Q: The target is the MIF-like protein mif-2 from Strongyloidea, an identity inferred by orthology.

Target sequence: MNKPKSRILIEVYAGQRMTHGGSRNPVVAFKIESIGSLSAEDNIRHTEKITHLCQEVFHVPKDKVVISYFDMKPIHVGFNGTTVAAATL

Starting nanobody, numbered sequentially: QVQLQESGGGLVQAGGSLRLSCAASGRIPILVFMAWFRQTPGKEREFVAAIFWSRGSTLYADSVKGRLTISRGNAKNTVSLQMNVLKPDDTAVYYCAANVFQDGDFPLYWGQGTQVTVSS

Modelled complex:
Amino acid sequence: MNKPKSRILIEVYAGQRMTHGGSRNPVVAFKIESIGSLSAEDNIRHTEKITHLCQEVFHVPKDKVVISYFDMKPIHVGFNGTTVAAATL
Amino acid sequence: QVQLQESGGGLVQAGGSLRLSCAASGRIPILVFMAWFRQTPGKEREFVAAIFWSRGSTLYADSVKGRLTISRGNAKNTVSLQMNVLKPDDTAVYYCAANVFQDGDFPLYWGQGTQVTVSS
């Protein structure tokens, strides 16, 4: 059995609506945590693809899709009883 | 890759109920959402409902709110669509879809579809 070498977590919050009076709430919010794969260039590409998908599939306009990226260090991620940093020795 | 298999379609009288199921198998990357679409001949495939895998958040097309419910199924990587108070207008091929994160991309995989026919 092959264990994943990178740790990526994608959390999605859907169904929120913009409040009246000019306030904005996203209809779909993504929280993406990963060790790597979240460079500045990566995040631009991810944002373009996720936003396009939401618009095409769900008909959610681009200003109602929000994505937060969290680029994690191996020492900050625990899995299987140890840190990712310790497991890669 | 990801293979999707729908089940539970069939013929039902107006006002009746059906429960569709879809199972994802194969090598499954990080699952972002599973969803149902439907299509009538000569029309574009339309979104019905989605469930996001991380928290179970859901989205519905306005045309089905209150009548159709998407949920995770009992088996791993399975989604269900509970369809209540069915109308002839709900007659369509229902497709399961899965969105994953794979190799820096967010591809959408499709099942073969299952026919739902609602008679008056």

A: All structures and binding outcomes here are computed predictions, with no measurements behind them.

Q: In the first trial, would the F33S, F52H, L59I variant bind less well than the starting design?

A: Yes, far less well by prediction, with no reliable placement on the target. All three original residues touch target F58, while F33 also reaches L53, F52 reaches V12 and A14, and L59 reaches A14. Polar side chains probably suit this hydrophobic patch poorly.

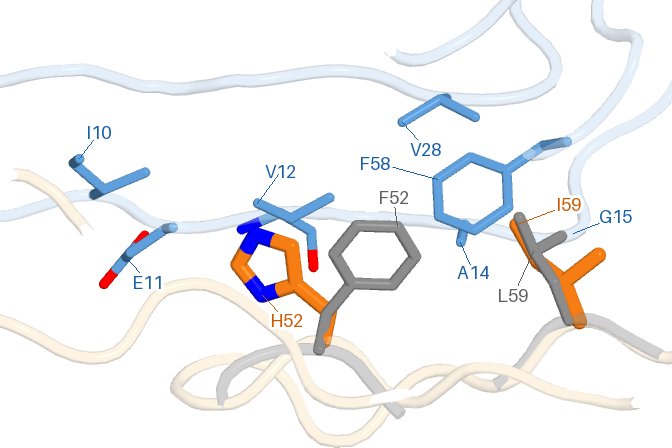
F52H and L59I near target V12, A14 and F58, overlaid on the earlier pose, with old side chains gray, new ones orange and target residues blue. Dashes in these pictures mark polar contacts in a single prediction; some don't hold up in repeat predictions, and the text doesn't count them.

Q: How does A50Y with N99W and F101I look for binding?

A: Very poor in the model, and the placement is uncertain. Binder A50 sits against target F58, N99 grazes L53, and F101 covers I8, I10 and H46. Tyrosine may not fit where alanine does, but no single replacement can be blamed.

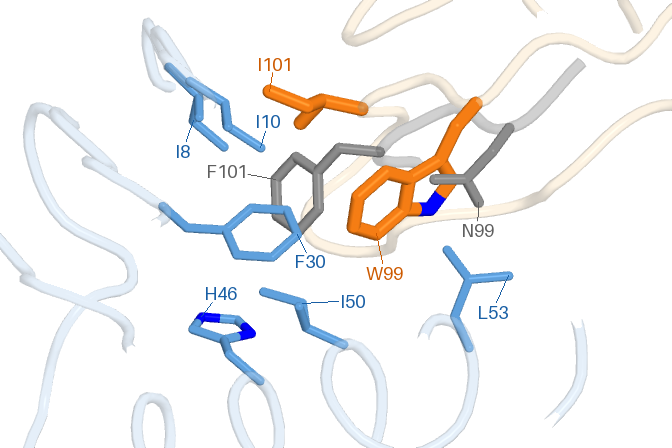
F101I and N99W near target I8, I10, H46 and L53.

Q: Do A50S, F52Y and S54A impair binding?

A: Yes, severely by prediction, leaving no dependable pose. Two hydroxyls arrive at positions facing target F58, and alanine lacks the hydroxyl of binder S54, which hydrogen-bonds to the target's V12 backbone. Either could be costly.

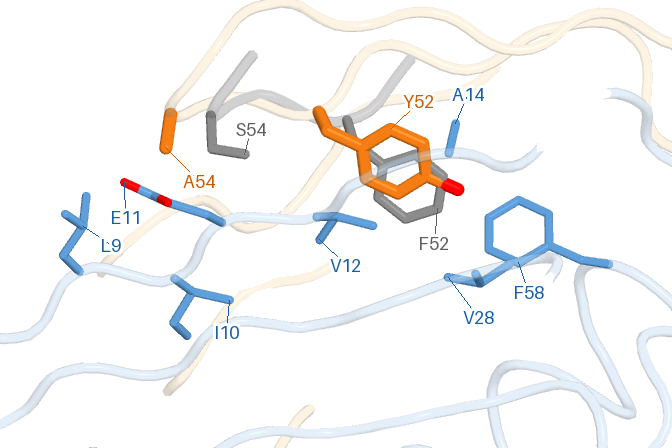
F52Y and S54A near target E11, V12 and F58.

Q: What happens if we go with V32R, S57G and T58S?

A: Predicted binding gets much weaker, with no trustworthy pose. Binder V32 lies near target I10, V12 and F30, likely awkward company for a charge. Binder S57 bonds to the target's V12 backbone, while T58 only brushes A14.

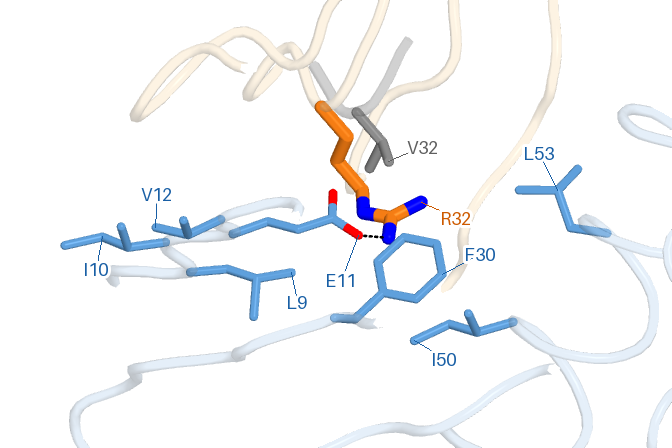
V32R near target I10, V12 and F30.

Q: Would the F33L, D105R variant bind less well?

A: Yes, much less well in the model, which cannot place it reliably. Leucine shrinks the side chain facing target L53 and F58, and arginine puts a positive charge where binder D105 forms a salt bridge with target K49.

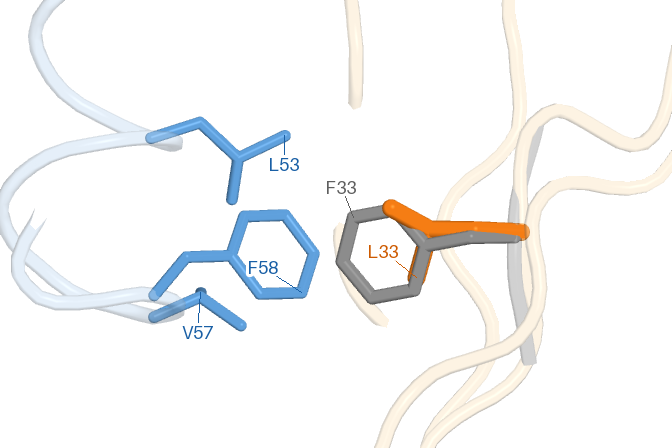
F33L near target L53, V57 and F58.

Q: How does G104N look?

A: Promising: predicted binding improves, making this the current lead. In CDR3, glycine only skims target R45, H46 and K49. Asparagine hydrogen-bonds to target D42 and, through its own backbone, to R45, which plausibly anchors the loop. Binder F106 gains target I10, though F33 loses L53 and D105 keeps only its salt bridge to K49.

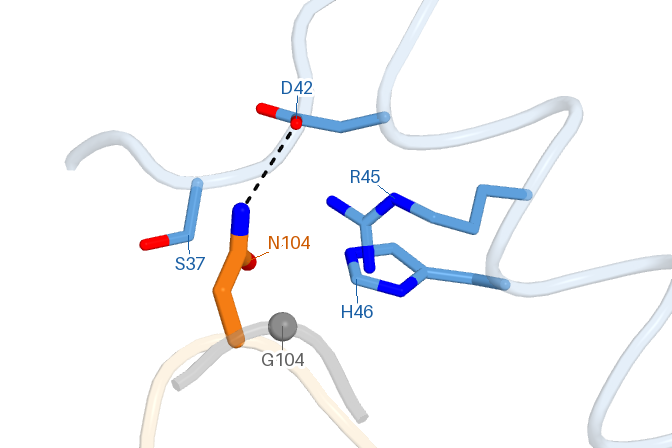
G104N near target D42, R45 and H46.

Q: Do R55H and S57D impair binding relative to the current lead?

A: No, they improve predicted binding, and both carry forward. Binder R55 simply rests on target Y13, whereas histidine hydrogen-bonds to it and also touches E11. Aspartate trades serine's bond to the target's V12 backbone for one to A14 and adds a salt bridge with R17. Binder F47 loses target V57, but the better polar match in CDR2 seems to outweigh that.

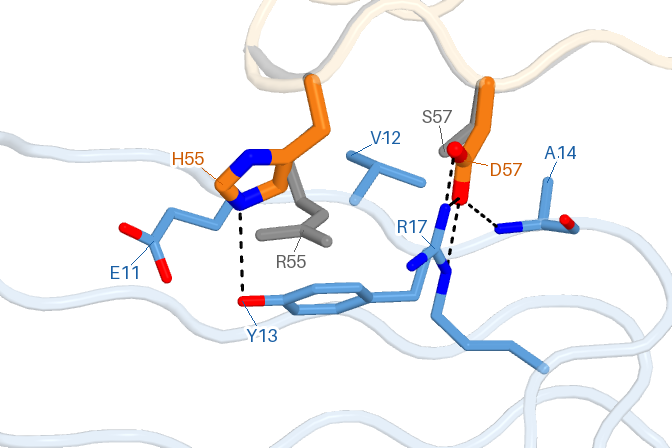
S57D and R55H near target Y13, A14 and R17.

Q: What happens with F52Y, F101R and P107T?

A: Computed binding falls sharply, and the pose is unresolved. Binder F52 gains a hydroxyl beside target V12, A14 and F58, and F101 becomes charged beside I8 and I10, both possibly unwelcome on nonpolar surfaces. Binder P107 hardly reaches target K49.

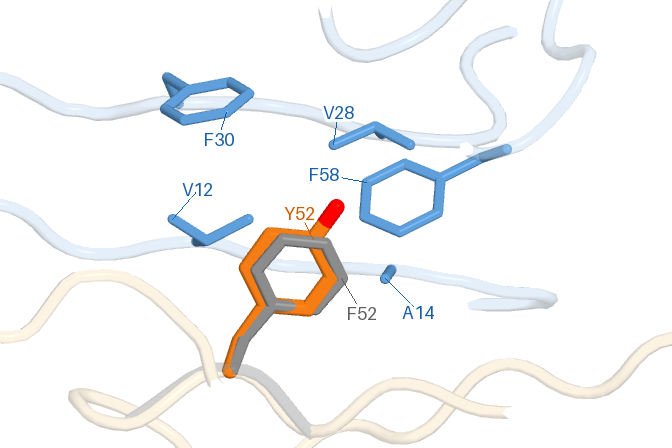
F52Y near target V12, A14 and F58, overlaid on the earlier pose.

Q: Would the F33L, N104F variant bind less well than the current lead?

A: Yes, far less well by prediction. Leucine still touches target F58. Phenylalanine meets target I8, S37, L38 and H46 but gives up asparagine's hydrogen bonds to D42, R45 and H46. The binder also loses its K49 salt bridge and the contacts of I30 and F106 with target I8 and H46. New packing apparently cannot replace that network.

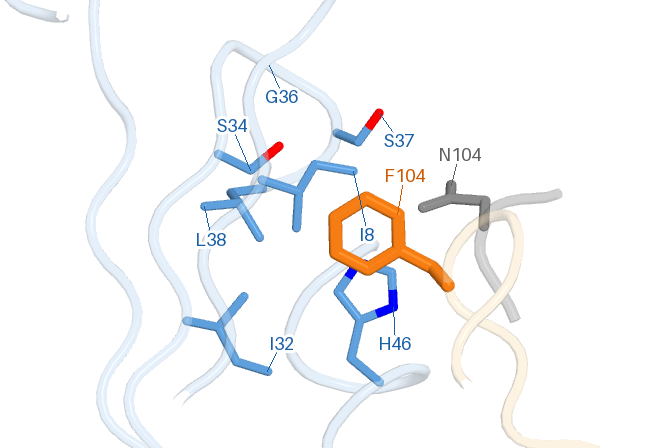
N104F near target I8, S37, L38 and H46.

Q: How does I30Y with W53E and N99W look?

A: Promising: modelled binding improves, and this becomes the current lead. Binder I30 touches only target I8, while tyrosine spans I8, L9 and I10 and hydrogen-bonds to the I10 backbone. Tryptophan reaches target F30, I50 and L53, a hydrophobic patch asparagine scarcely meets. Binder F33 and F47 regain target L53 and V57. Binder position 53 has no steady contact either way, and the credit cannot be divided.

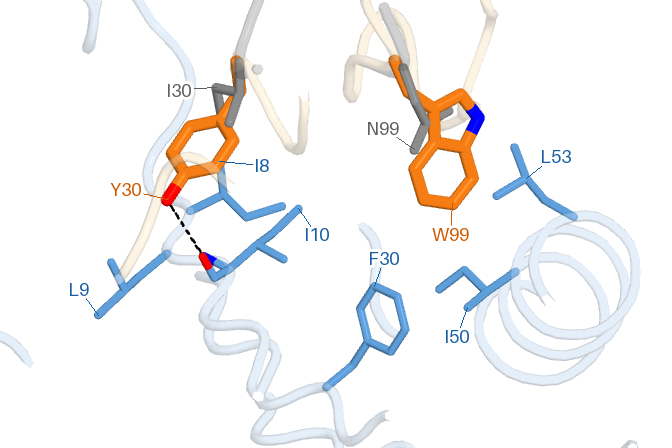
I30Y and N99W near target I8, I10, F30 and L53.

Q: Do Y30R, S54T and D105K impair binding?

A: Yes, predicted binding is impaired. Arginine still touches target I8 and I10 and moves the backbone bond to I8, but loses L9. Threonine keeps serine's contacts. Lysine forfeits the salt bridge with target K49, and binder N104 loses its bond to H46, so the charge reversal is a reasonable suspect.

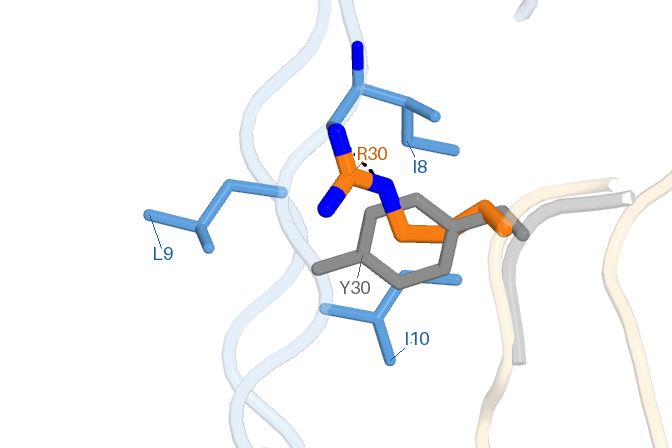
Y30R near target I8, L9 and I10.

Q: What happens if we go with F52L and L59Y?

A: Binding is expected to get much weaker. Leucine keeps target V12 but loses A14 and F58. Tyrosine bonds to the target's A14 backbone yet also leaves F58, and binder H55 loses its bond to Y13. Uncovering target F58 probably costs more than the new bond returns.

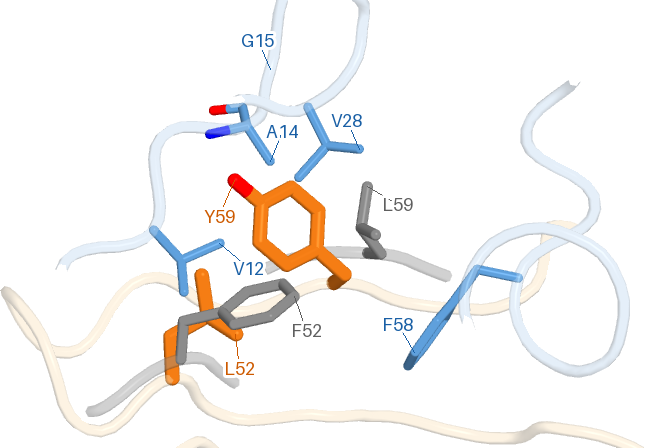
L59Y and F52L near target V12, A14 and F58.

Q: Would the Y30N, S54N, D57N variant bind less well?

A: Yes, less well by prediction. The three asparagines lose the backbone bonds to target I10, V12 and A14, and binder N57, being neutral, loses the R17 salt bridge. Binder N30 touches only target I8. Polarity alone seems insufficient without the right reach and charge.

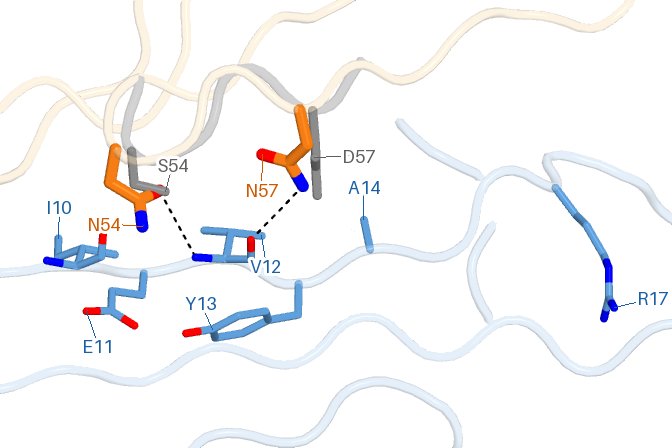
S54N and D57N near target V12, A14 and R17.

Q: How does S54Y with F101R look?

A: Very poor; computed binding deteriorates sharply. Tyrosine touches target L9 and E11 but loses serine's bond to the V12 backbone. Arginine keeps target I8 and I10 and adds bonds to H46 and the S37 backbone, while binder H55 and F106 lose target E11 and I10. Bulk at 54 or charge at 101 may offset those gains.

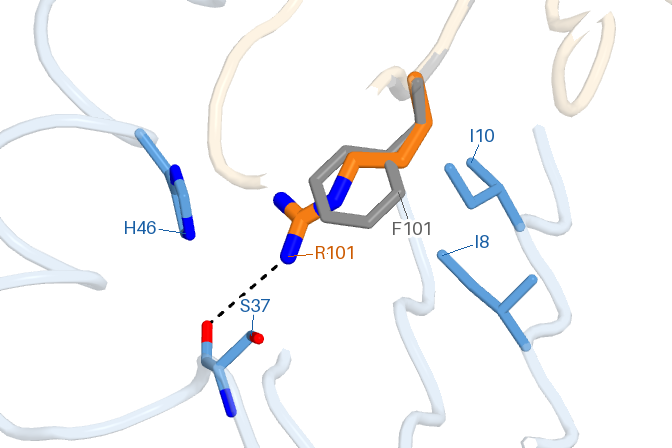
F101R near target I8, I10, S37 and H46.

Q: Do F33E and F101L impair binding?

A: Yes, heavily, in the prediction. Leucine keeps target I8 and I10 but not S37. Glutamate loses target L53 and sets a charge against F58, from which binder A50 and F52 withdraw. Despite new contacts with target E11, Y13 and C54, the hydrophobic cluster appears disrupted.

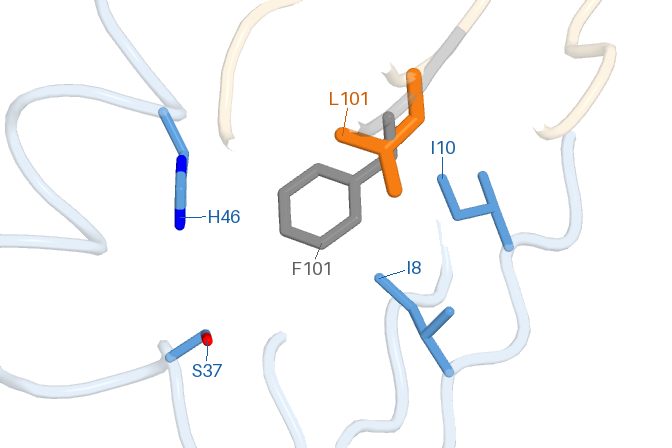
F101L near target I8, I10 and S37.

Q: What happens with F52L and F106Y?

A: Predicted binding gets much weaker. Leucine again loses target A14 and F58, touching V12 and Y13. Tyrosine bonds to target H46 and meets K49 but leaves I10 and I50, and binder Y30 loses target L9 and I10. The added polar contact probably cannot repay the lost hydrophobic ones.

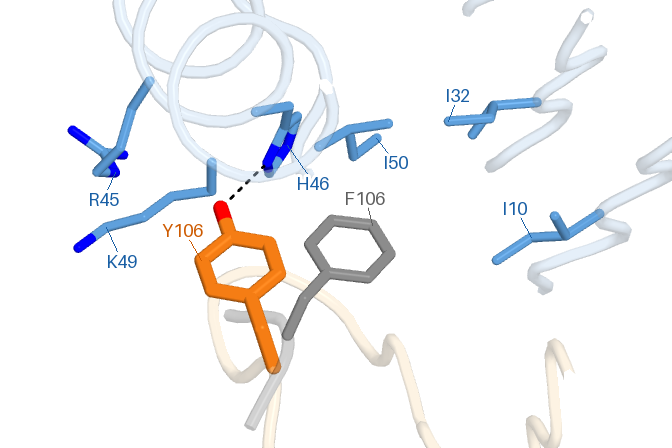
F106Y near target I10, H46, K49 and I50.

Q: Which design comes out best overall?

A: The one carrying I30Y, W53E, R55H, S57D, N99W and G104N. It is predicted to bind far better than the start, with a confidently modelled interface.

Final sequence: QVQLQESGGGLVQAGGSLRLSCAASGRIPYLVFMAWFRQTPGKEREFVAAIFESHGDTLYADSVKGRLTISRGNAKNTVSLQMNVLKPDDTAVYYCAAWVFQDNDFPLYWGQGTQVTVSS

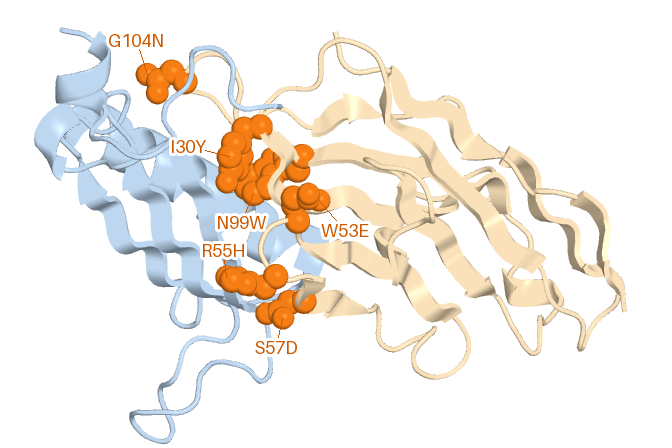
The final complex, with the target pale blue, the binder pale orange and side chains that differ from the start as orange spheres.

Q: What does this target want from a binder?

A: The predictions favor hydrophobic cover for target L53, V57 and F58, supplied by binder F33, F37, F47, A50, F52 and L59. They also favor aromatics at binder 30, 99, 101 and 106, against target I8, I10, F30 and I50.

Around these, they favor well-matched polar groups. Binder Y30, S54 and D57 bond to the target backbone at I10, V12 and A14, H55 to Y13, and N104 to D42, R45 and H46. Binder aspartates 57 and 105 pair with target R17 and K49.

They disfavor smaller or more polar residues at binder 33 and 52, bulk at 54, a positive charge at 101 or 105, and trading away N104's hydrogen bonds. Only G104N is tested alone, so the other preferences are inferred from combined replacements.